The target was a HEPN domain-containing protein from Archaea: MKGYEECMGNGLLRKIPPSRQKAGESMKAAKNWIGEAEKNIQNQTFNSSVISSYLAMFHSARSILFKDGVREKSHFCIARYLEEKYAKPGSLEQKWIDLLDYYRDLRHERPIQHKFFH

The starting design was a minibinder of 93 residues: NDDEEERKRGLKKARRLLRLGRILFFITAIIALIKKDGDLDEEELEELEELKRAFFALFLKVENDDDNDDVAEEENALVRRFRRFRRRRRRRQ

Here is the predicted structure of the unmutated complex.
Amino acid sequence: MKGYEECMGNGLLRKIPPSRQKAGESMKAAKNWIGEAEKNIQNQTFNSSVISSYLAMFHSARSILFKDGVREKSHFCIARYLEEKYAKPGSLEQKWIDLLDYYRDLRHERPIQHKFFH
Amino acid sequence: NDDEEERKRGLKKARRLLRLGRILFFITAIIALIKKDGDLDEEELEELEELKRAFFALFLKVENDDDNDDVAEEENALVRRFRRFRRRRRRRQ
């Protein structure tokens, strides 16, 4: 609740028109990252596979936001949205949010907003 | 030896996380189908809720245990069941 409210208030979650097209594009991106994770396992680059798997999860989650008509500007706020609108009502288990939070920190060494243009 | 043990631990971690990513992918696809108002009859909604529950139960197995062949087979069976649901639905519409 506090995290979601702050994300909305700071413009890090924005209302946009719901878009099945953008949600579909996010699911396609998630599928592509699953493929990258598989390739990285084959190539024994296991840290790269873990990062690719996180990105698959991120893009899967993002498809929910596009379908709901919400756009995130940070990975932290996508988790806060899912927690507020899906985990608290019981539609998605909180353990998925905890997983996203944990693996988001794999990229903690660099500021995330500088890597994602608006 | 130490290098082989590290490689085995790295492989195990990577496979585990890949499976979790695939499970979430299908859960989000199911959520998207459930949210369509008026498109599902009661039997279809019940089947999707059962599939979502089954994928989540698999998530808990993977989170608590090492990835193994039984988990892989269960995942594949759930994926096939979901794909059959989607094929049946397309024929009705």
């Amino acid at each position: 609740m506090k995290g979601y409210e702050e994300c909305m208030g700071n413009g890090l979650l924005r209302k946009i028109p719901p878009s099945r097209q953008k949600a579909g594009e996010s699911m396609k991106a998630a599928k592509n990252w699953i493929g990258e994770a598989e390739k990285n396992i084959q190539n024994q680059t296991f840290n790269s596979s873990v990062i690719s798997s996180y990105l698959a999860m991120f893009h899967s989650a993002r498809s929910i936001l596009f379908k709901d008509g919400v756009r995130e500007k940070s990975h932290f706020c996508i988790a806060r949205y899912l927690e507020e609108k899906y985990a608290k009502p019981g539609s998605l288990e909180q353990k998925w949010i905890d997983l996203l939070d944990y693996y988001r920190d794999l990229r903690h060494e660099r500021p995330i907003q500088h890597k994602f243009f608006h | 030896n130490d290098d082989e043990e590290e490689r085995k631990r790295g492989l195990k971690k990577a496979r585990r996380l890949l499976r979790l990513g695939r499970i979430l992918f299908f859960i989000t696809a199911i959520i998207a189908l459930i949210k369509k108002d008026g498109d599902l009859d009661e039997e279809e909604l019940e089947e999707l809720e059962e599939l979502k529950r089954a994928f989540f139960a698999l998530f808990l197995k993977v989170e608590n245990d090492d990835d193994n062949d039984d988990v892989a087979e269960e995942e594949n069976a759930l994926v096939r069941r979901f794909r059959r649901f989607r094929r049946r639905r397309r024929r009705r519409q």

The site was mostly helical. It included nonpolar target residues such as M27, I34, I41, F46, V50, M57, I64, W96 and L99, interspersed with serines, tyrosines and charged groups such as E38, D68 and K95. The binder laid its first helix across this surface, while its second helix met the stretch from target S91 to L99. All structures and outcomes here were computed, and none was checked by experiment.

Each mutant was made from the parent, the best design up to that point. Swaps always refer to binder residues.

The variant with L20->H and F56->K was predicted to lose much of its affinity. In the parent, L20 of the first helix lay against target L99, and F56 of the second against target E93 and W96. The mutant had no reliable pose. Both swaps put polar groups at hydrophobic contacts, a plausible cost, but their effects could not be separated.

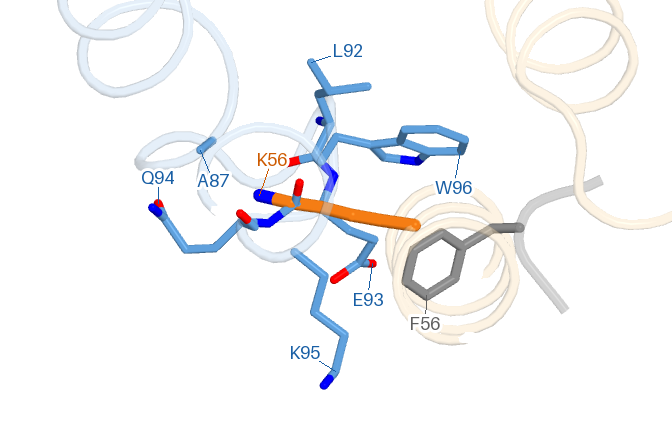
F56->K near target E93, K95 and W96, with the mutant overlaid on the parent's pose, the old side chain gray, the new one orange and target residues blue. Only one of the repeated predictions is pictured each time, with dashes for its possible hydrogen bonds; the discussion ignores those that don't recur across predictions.

The next mutant combined L18->F with E63->L, and predicted binding was greatly diminished. L18, on the first helix, had nestled against target I34, E38 and I41, while E63, on the second, formed a salt bridge with target K95. No dependable complex emerged. The ring may have crowded its neighbors, and leucine could not supply the charge for the bridge.

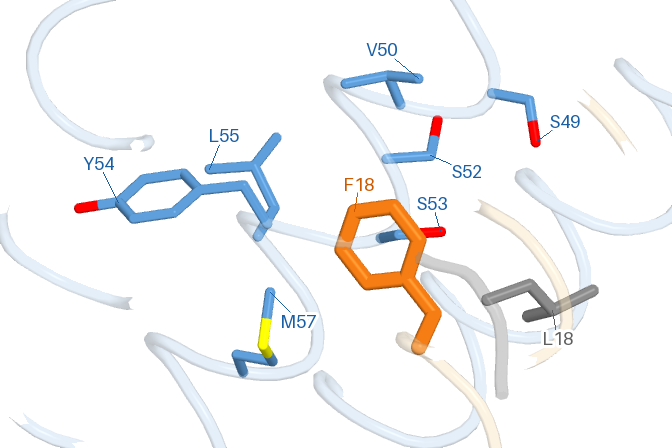
L18->F overlaid on the parent's pose, near target V50, S53, Y54 and M57.

The binder bearing L18->F alone fell far short of the parent in the predictions. It too lacked a credible pose, so this swap was damaging even with E63 intact. Phenylalanine is hydrophobic like leucine, but larger and flat, which suggested that shape mattered beside target I34, E38 and I41.

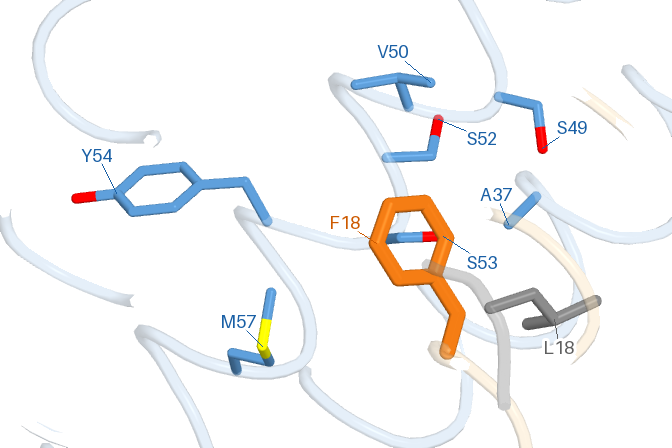
L18->F overlaid on the parent's pose, among target A37, S49, V50 and S53.

With R22->Q, the complex was expected to form far less readily. The first-helix arginine had rested on target I34 and made a salt bridge with target E38. Glutamine can form hydrogen bonds, but it is shorter and neutral. The mutant could not be placed with confidence, probably for want of that charge and reach.

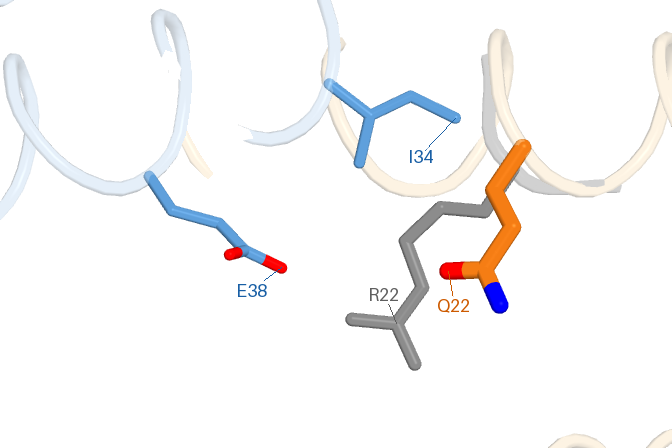
R22->Q overlaid on the parent's pose, beside target I34 and E38.

The T28->Q variant suffered a large loss of predicted affinity. T28, further along the first helix, had sat against target S60 and I64. The mutant's position on the target was uncertain, perhaps because a longer side chain with a polar amide was hard to accommodate where compact threonine had fitted.

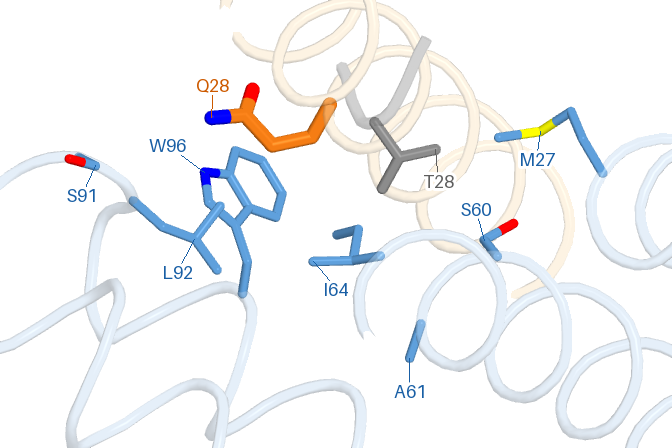
T28->Q with target M27, S60, I64 and W96.

In the mutant pairing F25->T with L60->Y, modelled binding was sharply reduced. The first-helix ring of F25 had covered target M27, A30, K31 and I34, and L60 on the second helix had leaned on target K95. No trustworthy arrangement was found. Threonine offered much less surface than the ring, although the bulkier tyrosine could also have been responsible.

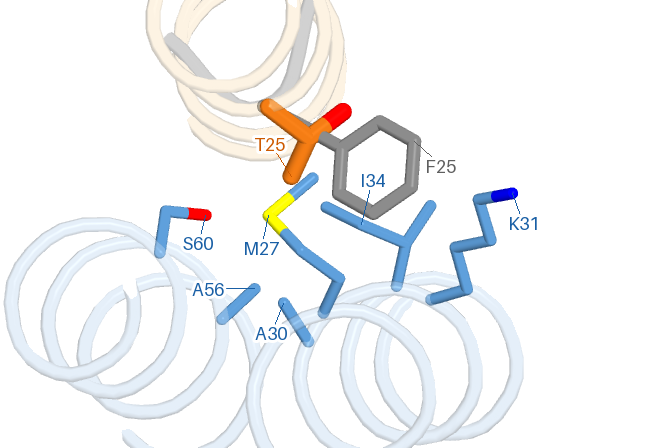
F25->T facing target M27, A30, K31 and I34.

The binder bearing F25->Y was predicted to outperform the parent. Tyrosine preserved the ring's packing against target M27, A30, K31 and I34, and binder T28 now reached target M27 as well. No hydrogen bond to the target appeared for the added hydroxyl, so the contacts explained the gain only partly; a small adjustment in helix packing may have contributed. This mutant became the parent.

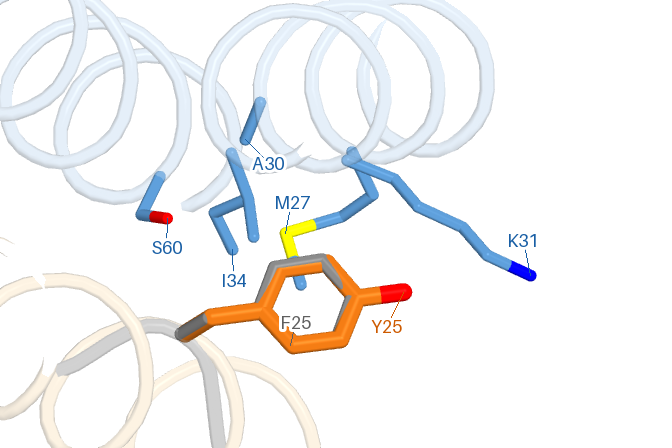
F25->Y with target M27, A30, K31, I34 and S60.

When the binder underwent L18->I and I31->H, the complex was predicted to form much less readily. L18 had been lodged against target I34, E38 and I41, whereas I31, also on the first helix, only grazed target Y86 and S91 in this parent. The pose became unreliable. Isoleucine matches leucine in size but branches nearer the backbone, so a misfit would agree with the phenylalanine result, though the polar histidine could not be excluded as the cause.

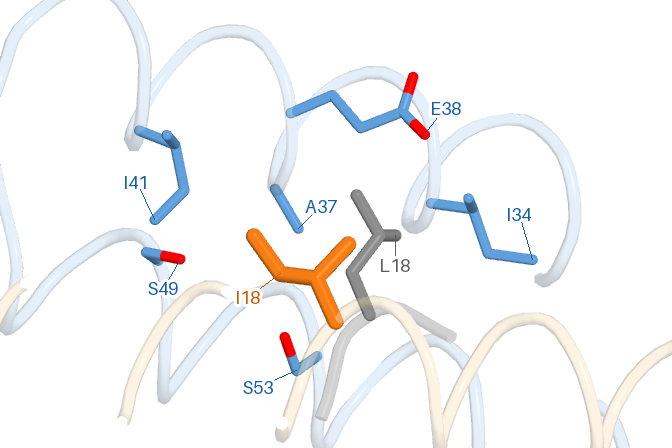
L18->I among target I34, A37, E38 and I41.

The variant with F56->K and F59->I lost a great deal of computed affinity. On the second helix, F56 had met target L92, E93 and W96, and F59 had met target K95 and W96. The mutant did not settle convincingly on the site. Stripping both rings from around the tryptophan probably removed useful packing. F56->K had now appeared in two weak mutants, but never alone.

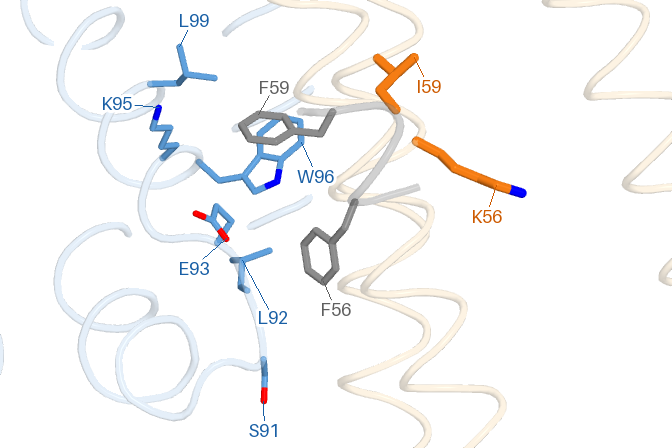
F59->I and F56->K overlaid on the parent's pose, near target L92, E93, K95 and W96.

The mutant with I31->L and K52->F showed greatly diminished binding in the model. I31 had only brushed target Y86 and S91, while second-helix K52 had hydrogen-bonded to the backbone of target S91. No clear pose remained. A phenylalanine side chain cannot donate such a bond, making it the likelier culprit, though the swaps were not tested apart.

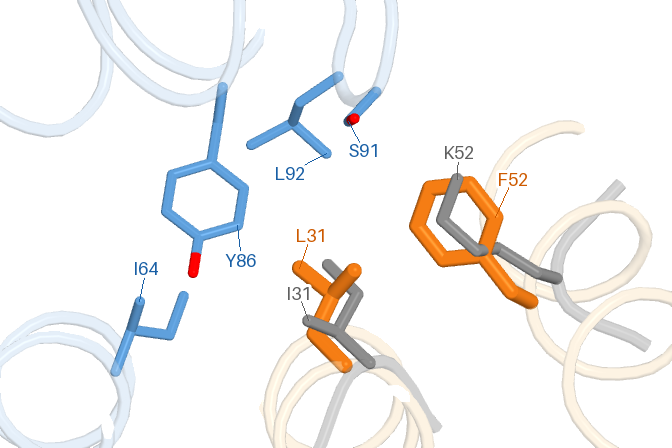
I31->L and K52->F with target I64, Y86, S91 and L92.

The binder bearing R15->Y and K35->W was computed to underperform the parent by a wide margin. Both positions lay on the first helix. R15 had scarcely reached target I41, but K35 had formed a salt bridge with target D68 and a hydrogen bond with target Y86. Bulky, neutral tryptophan could not replace that charge, which may explain the lack of a secure pose, although R15->Y might have contributed.

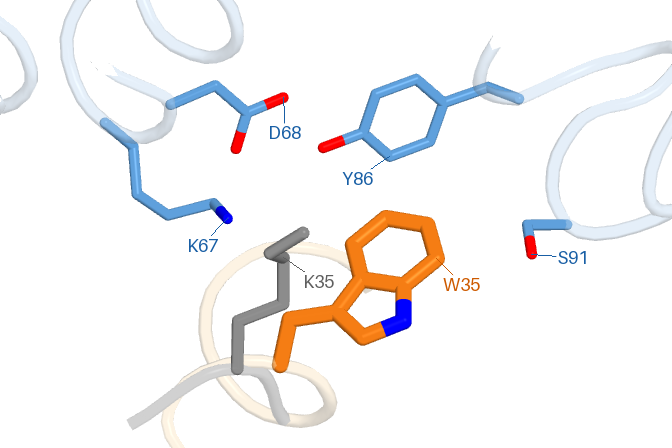
K35->W beside target K67, D68 and Y86.

Given A14->G and L24->A, the complex was expected to form far less easily. In the first helix, A14 had fitted against target I41 and F46, and L24 against target M57 and W96. The mutant's placement was doubtful. Both swaps trimmed away nonpolar surface, and glycine also tends to destabilize helices, so either could have accounted for the loss.

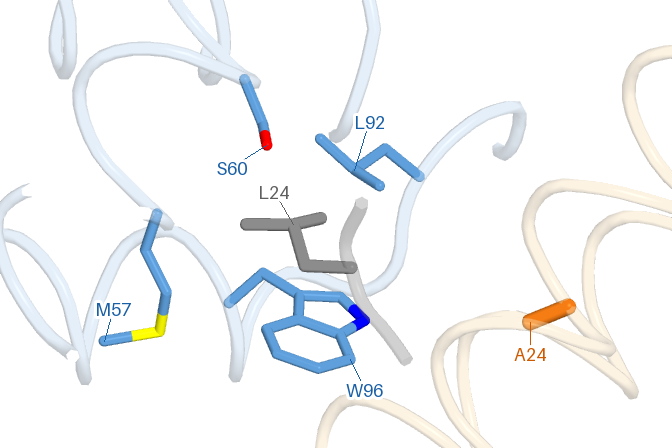
L24->A overlaid on the parent's pose, near target M57, S60, L92 and W96.

The G10->R variant roughly kept its predicted affinity. Glycine, early in the first helix, had made only glancing contact with target F46, whereas arginine lay against that ring. The extra packing brought no clear benefit, perhaps because a flexible side chain at the rim of a site adds little. The parent was retained.

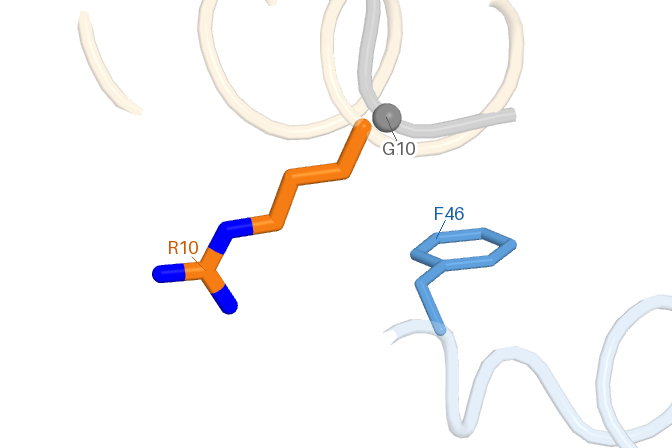
G10->R next to target F46.

For the mutant with L20->Q and A32->S, predicted binding dropped steeply. L20 had packed against target L99, and A32, later in the same helix, had lain just within reach of target K67. No well-supported complex was obtained. Both side chains became more polar, and weaker packing on L99 was one possible cause, but neither swap was isolated.

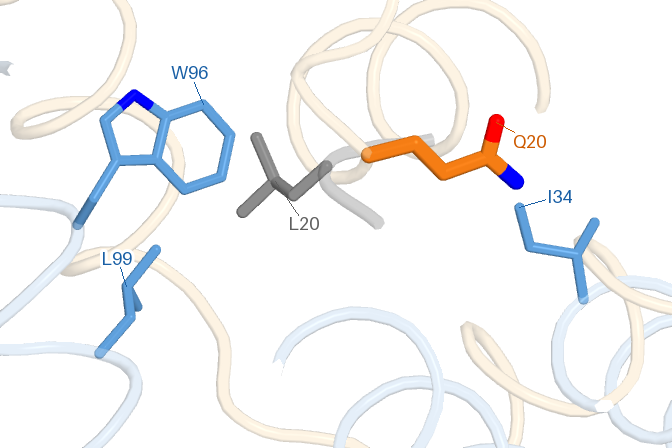
L20->Q overlaid on the parent's pose, with target I34, W96 and L99.

The binder bearing L17->A and T28->I surpassed the parent in the predictions. First-helix L17 had contacted target V50, S53 and Y103; alanine kept V50 and Y103 but gave up S53. I28 met target M27, S60 and I64, as threonine had. Elsewhere, binder I31 gained packing on target Y86, binder F56 reached target K95, and a backbone hydrogen bond linked binder A32 to target K67.

Isoleucine keeps threonine's branched shape while replacing its hydroxyl with hydrocarbon, which could suit the nonpolar neighbors in a way glutamine had not. The smaller alanine may also have let the helix settle differently. The credit belonged to the pair, and both swaps passed into the new parent.

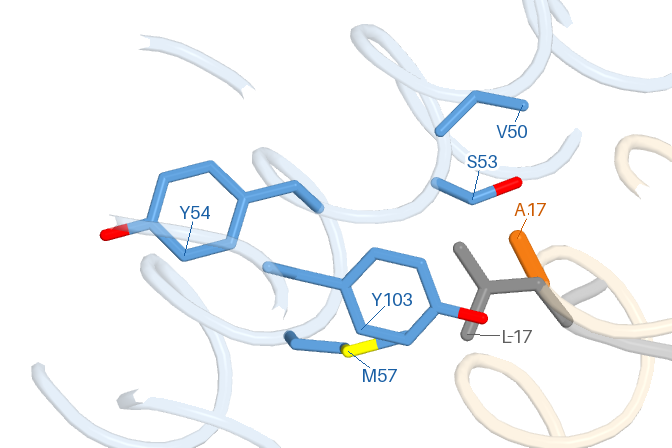
L17->A with target V50, S53, M57 and Y103.

With L20->R, the complex was predicted to form about as readily as the parent's. Arginine maintained leucine's contact with target L99 and added packing and a hydrogen bond to target Y103. Meanwhile, binder E63 lost its packing and salt bridge with target K95, so gains and losses may have cancelled. Position 20 evidently tolerated a polar tip, perhaps because arginine's long stem could still pack. The swap was not kept.

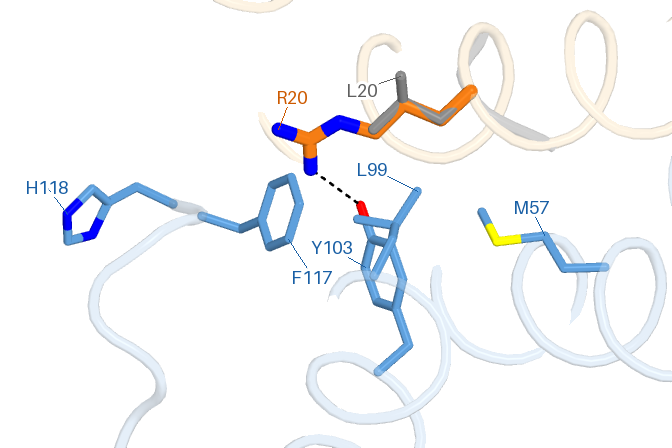
L20->R with target M57, L99 and Y103.

The best design carried L17->A, F25->Y and T28->I, and it ranked far above the start, with a confidently predicted interface. Its sequence was: NDDEEERKRGLKKARRALRLGRILYFIIAIIALIKKDGDLDEEELEELEELKRAFFALFLKVENDDDNDDVAEEENALVRRFRRFRRRRRRRQ

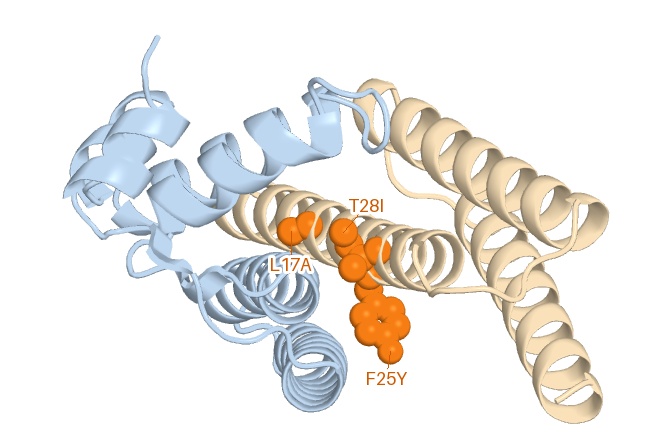
The final complex, with the target pale blue, the binder pale orange and the side chains that differ from the start as orange spheres.

The predictions favored a first helix with closely fitted, largely nonpolar side chains and a well-placed charge. Single swaps gave the firmest guidance. Binder position 18 preferred leucine to phenylalanine against target I34, E38 and I41. Position 22 preferred arginine, which paired with target E38, to neutral glutamine. Position 25 preferred tyrosine to phenylalanine over target M27, A30, K31 and I34. Position 28 accepted compact branched residues beside target S60 and I64 but disfavored glutamine, and isoleucine there did best together with alanine at 17.

Paired swaps argued more tentatively for keeping binder A14 against target I41 and F46, L24 against target M57 and W96, and the rings of F56 and F59 around target W96. They also supported lysines at 35 and 52, near target Y86 and S91, although the K35 salt bridge was absent from the final model. Arginine at 10 or 20 added contacts without improving predicted binding. The changes to avoid were those that crowded fitted positions, stripped nonpolar surface from several contacts at once, or removed the charge facing target E38.